Reading a minibinder interface on a Thioglobus protein, swap by swap

The chemical problem at this site is how to cover greasy side chains that sit among charged ones. A target helix presents phenylalanine, valine and leucine alongside glutamates and an arginine, and the nearby loops add aspartate and lysine. A binder has to bury the nonpolar surface while leaving those charges with either a partner or access to water.

The target is a conserved protein from an uncultured Candidatus Thioglobus species, possibly just one domain of it: MKTLKLLFCLLFLTSASTVFANAEYDKRQQVKALVEQGVATALAQGKEALIKQVNDSKGVFAQGDLYLFVGALDKVTILAHPYHPELVGKNLSLFNDKNGQYMSFEFVRTALEQGAGWVSYQWQKLNKETTTKHTYVMKIPTKKYFVGAGYYE

The starting binder has 89 residues: MDLKELREIIRRTFEEKSKEFKLINLEKSDGYYSAFVMEKKDGELYFNKLKGSPEDTPPEKVVDKIVEAIKKHIEETDEPDVIVVDLEE

Predicted starting complex, target first:
């Protein structure tokens, strides 16, 4: 009886750790898949078609707090966003998060230096809560723009 | 000198020396400095990776090297890319 309870406690601790690791892994994979779908759409259908689909808050690229956005590499601007159309075309060089991070410069640096990579910053969820967002950005090959998507902690 | 002071010195030196370009941001990460420089006329953004120590380089030389590297980049291509700036030459 007591040894069985200890074994169940160990299984719970092991299972809980595995569940947390799988949940974050699954979030990161969902983000990468959406970004890769965005890149594939850009290459197959072009920039304007991608922008139109990304701007559709009811479309395939907007799944609640998991959504794609498009940014420029040759300016500090957003080109498409499903939930913040007011940001499109704005100069974002003055926008930082509550920690003073200028995420738009981090996106451009990551896309240009690495082709693709992760950037973490504070951002508002659809429920208006501000928390840490982990965004994966990827440059569209030979083009002057990138796509990004992220998950919240 | 801290990063905030260095950024302000380089920003002001850009304002004084260049009619074409302005410093938008200067960062330090992974053992190097990065300068985001914008063309005043059209708002074109140039990402510069600085080789060397801008804190140990005369500010006028830092600006001259960055502007020279950007102008060379513009002559060679219109694609956004990492512009390497060697402060030690």
């Amino acid at each position: 009886m007591k040894t069985l309870k200890l074994l169940f406690c160990l299984l719970f601790l092991t299972s809980a750790s595995t569940v947390f690791a799988n949940a974050e892994y699954d979030k990161r994979q969902q983000v990468k898949a959406l970004v890769e779908q965005g890149v594939a759409t850009a290459l197959a259908q072009g920039k304007e078609a991608l922008i139109k689909q990304v701007n559709d808050s009811k479309g395939v690229f907007a799944q609640g707090d998991l959504y794609l956005f498009v940014g420029a590499l040759d300016k500090v601007t957003i080109l498409a966003h499903p939930y913040h159309p007011e940001l499109v075309g704005k100069n974002l060089s003055l926008f930082n998060d509550k920690n003073g991070q200028y995420m738009s410069f981090e996106f451009v640096r990551t896309a240009l230096e690495q082709g693709a990579g992760w950037v973490s910053y504070q951002w508002q969820k659809l429920n208006k809560e501000t928390t840490t967002k982990h965004t994966y950005v990827m440059k569209i090959p030979t083009k002057k723009y990138f796509v990004g998507a992220g998950y919240y902690e | 000198m801290d990063l905030k002071e260095l950024r302000e010195i380089i920003r002001r030196t850009f304002e004084e020396k260049s009619k074409e370009f302005k410093l938008i941001n200067l960062e330090k990460s992974d053992g190097y400095y990065s300068a985001f420089v914008m063309e005043k006329k059209d708002g074109e953004l140039y990402f510069n990776k600085l080789k060397g120590s801008p804190e140990d380089t005369p500010p006028e030389k830092v600006v001259d090297k960055i502007v020279e590297a950007i102008k060379k980049h513009i002559e060679e291509t219109d694609e956004p890319d990492v512009i390497v700036v060697d402060l030690e030459e």

Every structure and binding outcome here comes from a computed prediction, and none is measured.

In the starting model, three binder strands face the target. The first lies against target Phe105, and the second reaches Phe105, Val108 and Glu113. The third runs from the target's Asp74 loop to the helix around Leu112, while a binder loop meets target Lys144. Each variant is compared with the parent, meaning the best design so far, and a swap always refers to a binder residue.

Variant 1. The swap is p.Lys49Ser, on the third strand, where the lysine forms a salt bridge with target Glu113. Computed binding goes down sharply. Ser49 finds no steady partner, and binder Leu45 also loses its packing on target Lys75. Serine is short and uncharged, so the likely cost is the lost reach and charge pairing at this end of the helix. The parent stays as it is.

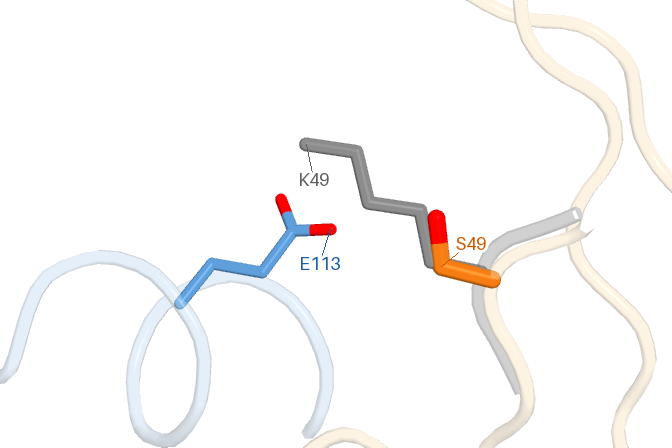
The p.Lys49Ser swap beside target Glu113, with the old side chain in gray, the new one in orange and target residues in blue. These views use one predicted model apiece and draw its polar contacts as dashes; the text follows the consensus of the predictions, so the two can differ.

Variant 2. On the first strand, p.Ile24Leu changes a residue that rests against target Phe105. Here computed binding goes up. Leu24 keeps Phe105 and also reaches target Ser93. The two side chains are isomers, so this looks like a matter of shape: leucine branches one carbon farther from the backbone, which may let it settle better against the target. Leu24 is carried forward.

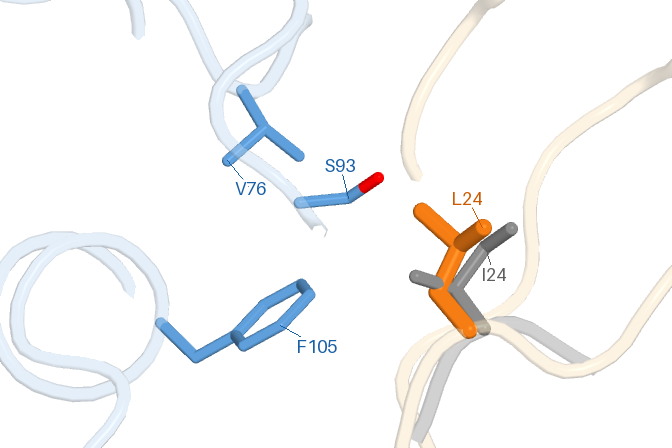
The p.Ile24Leu swap with target Val76, Ser93 and Phe105.

Variant 3. Binder Phe36, on the second strand, lies against target Phe105 and Val108, and p.Phe36Val replaces it. The result is a large drop in computed binding. The complex is too uncertain to assign new contacts. Valine is still hydrophobic but much smaller, so it probably cannot fill the space the ring occupies. The parent keeps Phe36.

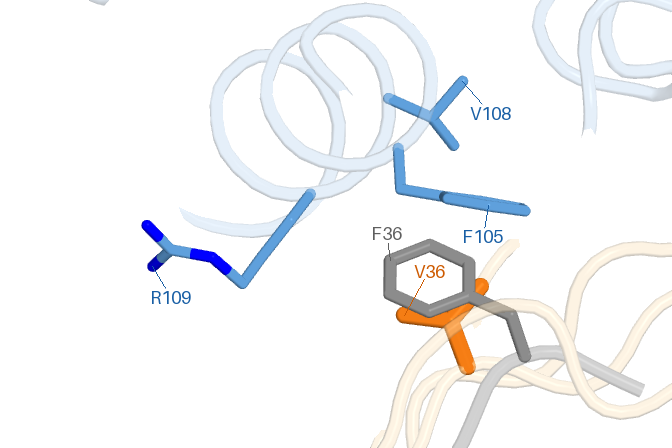
The p.Phe36Val swap, laid onto the parent's pose, with target Phe105, Val108 and Arg109.

Variant 4. This one combines p.Phe36Trp and p.Phe47Val. Phe36 covers target Phe105 and Val108, while Phe47, on the third strand, covers target Arg109, Leu112 and Glu113. Computed binding goes down a long way, and no reliable arrangement of the two proteins emerges. Tryptophan might crowd one position, or valine might leave a gap at the other, but the pair cannot tell us which. Both are discarded.

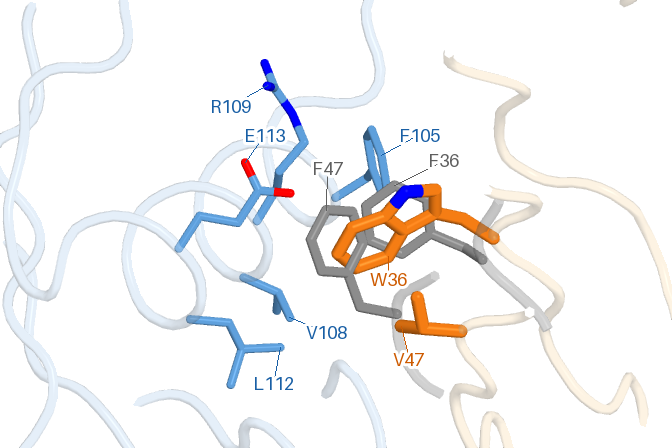
The p.Phe36Trp and p.Phe47Val swaps with target Phe105, Val108, Arg109, Leu112 and Glu113.

Variant 5. Here p.Lys49Arg comes with p.Glu79Ser. In this parent, Lys49 only grazes target Glu113, and the loop residue Glu79 only grazes target Thr142. Computed binding falls steeply, leaving no trustworthy model of the complex. Such light contacts do not explain so large a loss, especially as arginine keeps the positive charge. Neither swap can be singled out, and neither is kept.

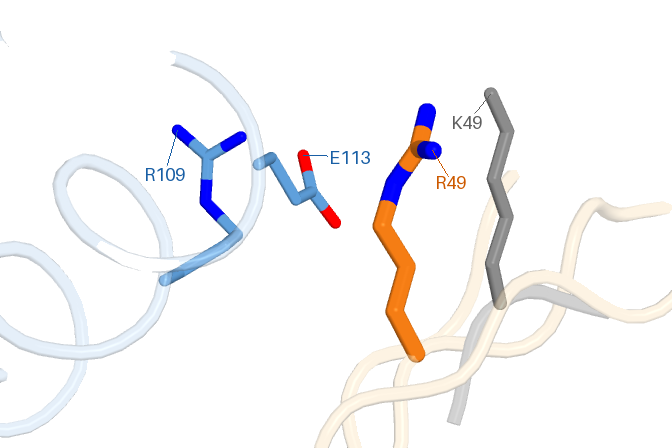
The p.Lys49Arg swap with target Arg109 and Glu113.

Variant 6. The swap p.Asn25Ile puts a hydrocarbon side chain on the first strand, where asparagine leans on target Phe105. Down goes computed binding, by a wide margin. The model cannot place the binder with confidence. A greasy residue seems a natural neighbour for a phenyl ring, but isoleucine branches at its beta carbon, and that bulk near the backbone may not fit here. Asn25 remains.

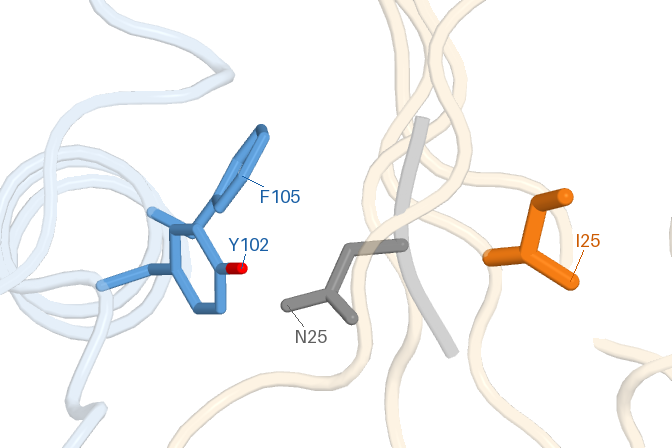
The p.Asn25Ile swap, laid onto the parent's pose, with target Tyr102 and Phe105.

Variant 7. The swaps are p.Leu45Gln and p.Asp78Trp. Leu45, on the third strand, makes a backbone-to-backbone hydrogen bond with target Asp74 and packs against Asp74, Lys75, Val76 and Val108. Asp78 holds target Lys144 through a salt bridge and a backbone hydrogen bond. Computed binding goes down heavily. Gln45 keeps the loop contacts and adds hydrogen bonds to the backbone of target Leu73 and Lys75, but it loses Val108. Trp78 hardly meets Lys144, and binder Pro80 comes off target Asp74. The added hydrogen bonds apparently cannot offset the lost packing and charge pairing, so the parent stands.

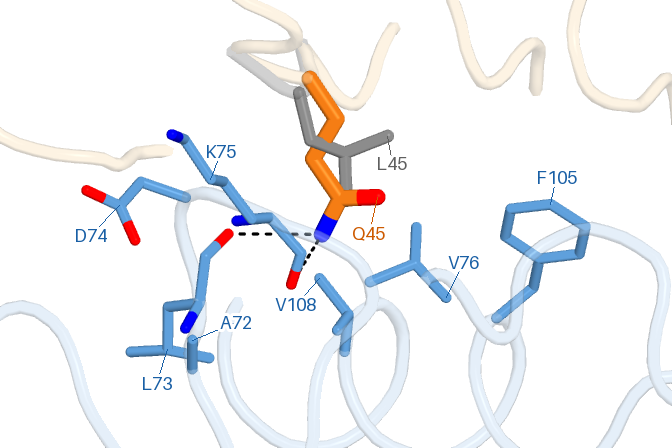
The p.Leu45Gln swap with target Leu73, Asp74, Lys75, Val76 and Val108.

Variant 8. With p.Asn25Val, the asparagine against target Phe105 gives way to a compact hydrophobic residue. Computed binding again goes far down, with no dependable pose to inspect. Valine is smaller than isoleucine but shares its beta branch, which strengthens the suspicion that shape close to the backbone is the trouble. The swap is dropped.

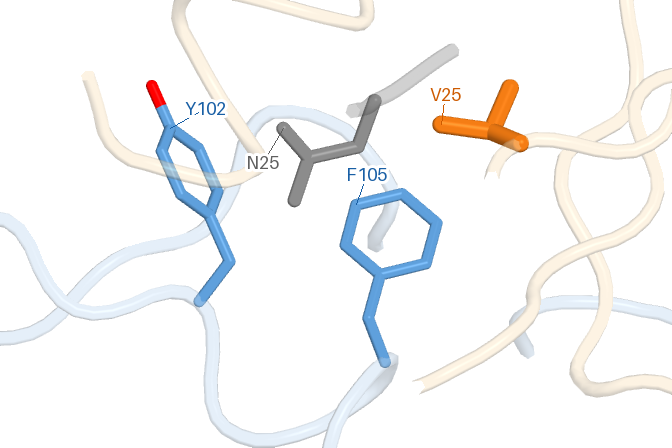
The p.Asn25Val swap, laid onto the parent's pose, with target Tyr102 and Phe105.

Variant 9. On its own, p.Asp78Met replaces the loop residue that makes the salt bridge and backbone hydrogen bond to target Lys144. Computed binding goes down. Met78 merely brushes the lysine, and binder Leu24 loses touch with target Ser93. This single swap suggests that the acid is useful, since a neutral side chain cannot balance the lysine's charge. That also fits the tryptophan in variant 7. Asp78 stays.

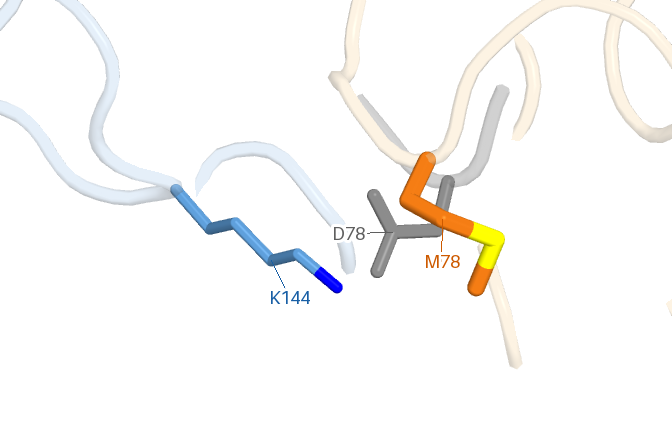
The p.Asp78Met swap beside target Lys144.

Variant 10. This variant pairs p.Leu24Met with p.Tyr32Arg. Leu24 sits against target Ser93 and Phe105, and Tyr32, on the second strand, hydrogen-bonds to target Glu113. The pair sends computed binding sharply down, and the binder's placement becomes unreliable. Arginine could in principle pair with Glu113, but it would also bring positive charge near target Arg109. Methionine, for its part, gives up leucine's branched shape. Either might matter, and both are set aside.

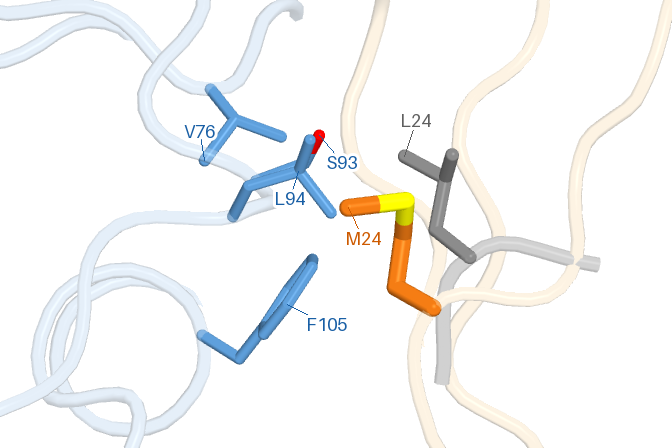
The p.Leu24Met swap, laid onto the parent's pose, with target Val76, Ser93, Leu94 and Phe105.

Variant 11. The swaps are p.Ser29Lys and p.Phe47Tyr. Ser29, on the first strand, scarcely reaches target Arg109, while Phe47 lies over target Arg109, Leu112 and Glu113. Computed binding goes up. Lys29 forms a salt bridge with target Glu106 and packs along Arg109. Tyr47 preserves the ring's packing and adds a hydrogen bond to Glu113. Each swap gives a target glutamate a partner without giving up nonpolar contact, which plausibly explains the gain, though the credit cannot be divided. Both enter the parent.

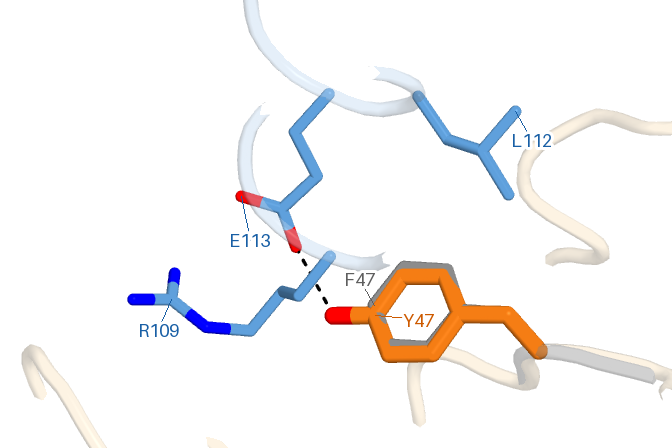
The p.Phe47Tyr swap with target Arg109, Leu112 and Glu113.

Variant 12. Here p.Asn25Met is made along with p.Glu44Ile. Asn25 touches target Phe105. Glu44, on the third strand, has a salt bridge to target Lys75 but also sits close to the like charge of target Asp74. Together the swaps take computed binding up. Met25 packs on both Tyr102 and Phe105 of the target, while Ile44 only skims Asp74 and Lys75. Binder Asp78 loses its backbone hydrogen bond to target Lys144, and binder Pro80 leaves Asp74. Unlike isoleucine and valine, methionine is unbranched, so it may thread out to the rings without crowding. Relief of the repulsion at position 44 could also be responsible. Both swaps are carried forward.

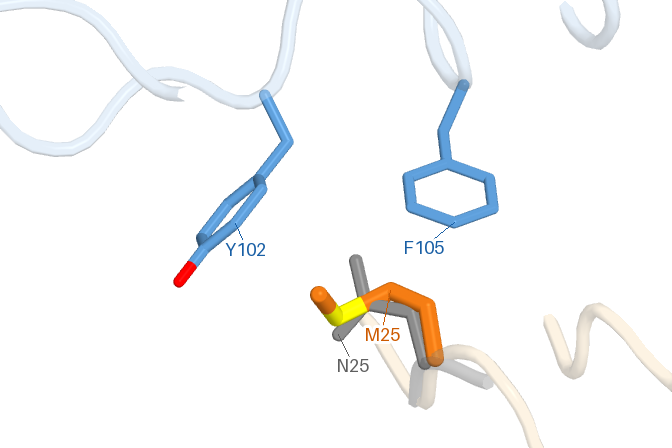
The p.Asn25Met swap with target Tyr102 and Phe105.

Variant 13. This one has p.Leu45Arg and p.Glu79Phe. Leu45 has its backbone bond to target Asp74 and its packing on Asp74, Lys75, Val76 and Val108, whereas Glu79 is in faint contact with target Thr142. Computed binding goes down a great deal. Arg45 retains the backbone bond and the packing on Lys75 and Val76, and it hydrogen-bonds to target Asn91, but it no longer packs on Asp74 or Val108. Phe79 lies against target Thr142 and Lys143, and binder Ile44 and Pro80 pick up Asp74. As with glutamine, leaving Val108 is a reasonable suspect, although Phe79 may contribute. The parent is unchanged.

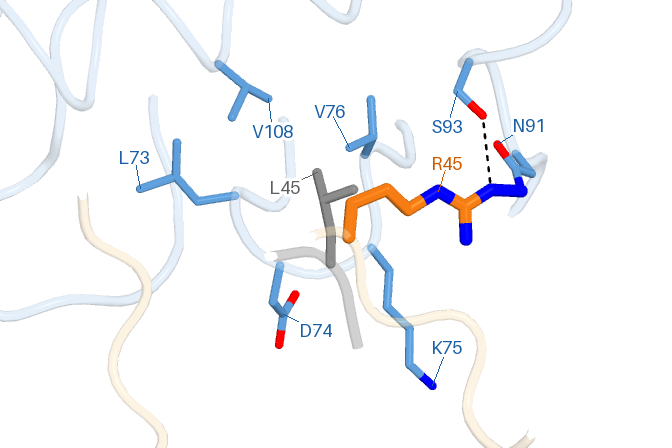
The p.Leu45Arg swap with target Asp74, Lys75, Val76, Asn91 and Val108.

Variant 14. The swap p.Leu24Ile restores the starting residue, and p.Glu79Asp shortens a loop acid. In this parent Leu24 packs on target Phe105, and Glu79 just brushes target Thr142. The combination brings computed binding down. Both new residues touch what the old ones did. Elsewhere, binder Asp78 regains its backbone bond to target Lys144, but binder Leu45 slips off target Val108. The result agrees with the preference for leucine in variant 2, though Asp79 is not ruled out as a cause. Neither is retained.

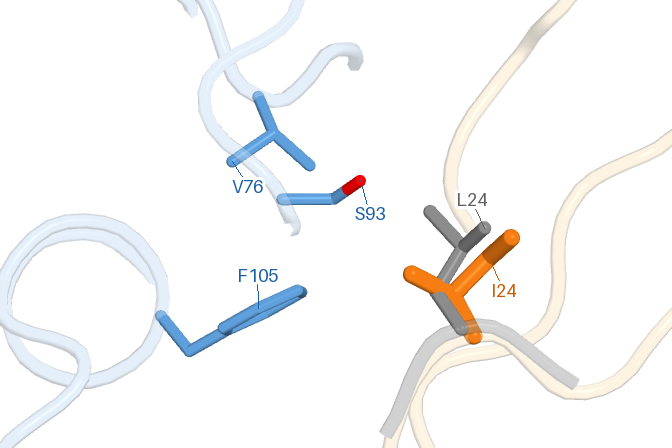
The p.Leu24Ile swap with target Val76, Ser93 and Phe105.

Variant 15. The swap p.Phe36Val is now made in the current parent, where the ring still packs on target Phe105 and Val108. Once more computed binding goes down steeply, and the complex has no credible pose. The gains made elsewhere since variant 3 do not appear to cover for the missing ring. Phe36 is kept.

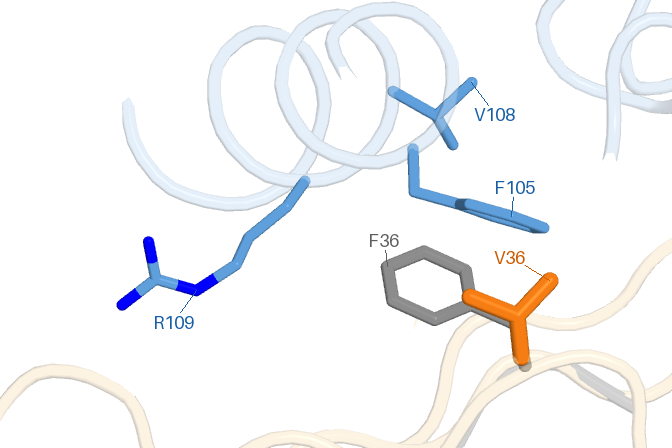
The p.Phe36Val swap, laid onto the current parent's pose, with target Phe105, Val108 and Arg109.

Variant 16. Two leucines change, through p.Leu24Lys and p.Leu45Asn. Leu24 rests on target Phe105, and Leu45 spans target Asp74, Lys75, Val76 and Val108, with its backbone bond to Asp74. Computed binding goes down. Lys24 makes only glancing contact with target Ser93 and Phe105. Asn45 keeps the backbone bond and adds a hydrogen bond to the Asp74 backbone, but its packing shrinks to Val76. Binder Glu79 gains a salt bridge with target Lys139, binder Asp78 packs on target Lys144, and binder Lys29 comes near the like charge of target Arg109. Thinner hydrophobic cover is the likely cost, and the parent holds.

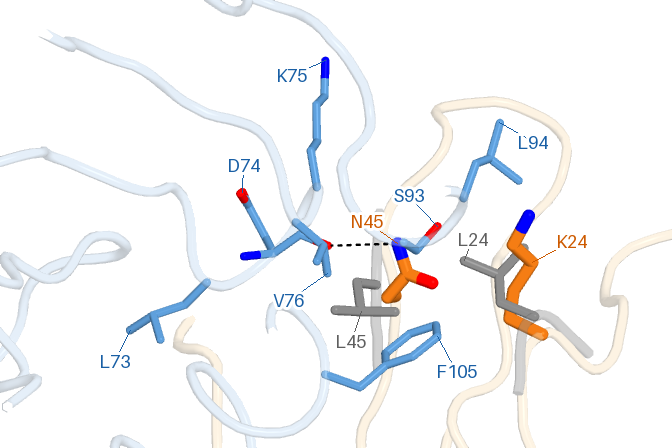
The p.Leu45Asn and p.Leu24Lys swaps with target Asp74, Lys75, Val76, Ser93 and Phe105.

The best design overall is variant 12, which carries p.Ile24Leu, p.Asn25Met, p.Ser29Lys, p.Glu44Ile and p.Phe47Tyr. Its computed binding is far above that of the start, and its interface is predicted with confidence.

Its sequence is: MDLKELREIIRRTFEEKSKEFKLLMLEKKDGYYSAFVMEKKDGILYYNKLKGSPEDTPPEKVVDKIVEAIKKHIEETDEPDVIVVDLEE

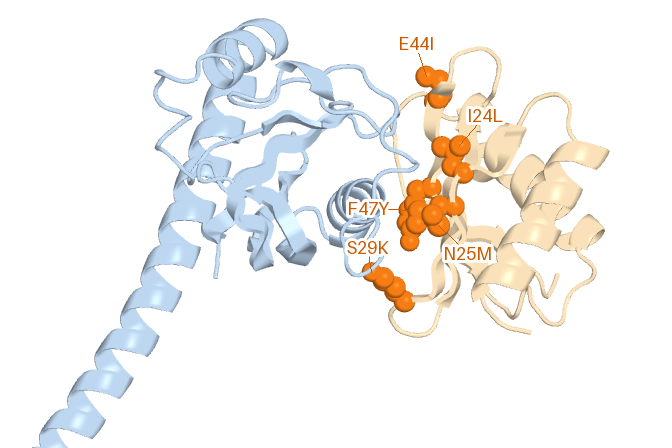
The whole final complex, with the target in pale blue, the binder in pale orange and the side chains that differ from the start as orange spheres.

So what does this target want? The predictions favor well-fitted hydrophobic cover over its Phe105 and Val108. On the binder, that means phenylalanine at 36, leucine at 24 and leucine at 45, which links the Asp74 loop to Val108. At 25, unbranched methionine reaches target Tyr102 as well as Phe105, although it only appears together with Ile44.

Around that patch, the predictions favor partners for the target's charges. Binder Tyr47 and Tyr32 combine ring packing with hydrogen bonds to Glu113, Lys29 pairs with Glu106, Asp30 with Arg109, and Asp78 with Lys144. Binder Pro80 and Val82 add packing on target Leu73 and Leu112, respectively. Lysine is worth keeping at 49, even though its contact fades in later models.

The swaps to avoid, going by these predictions, are valine at 36, beta-branched residues at 25, serine at 49 and removal of the acid at 78. Polar replacements at 45 also fare poorly, though always alongside another swap. They add hydrogen bonds yet each loses Val108, so check what packing a new polar contact displaces before counting it as a gain.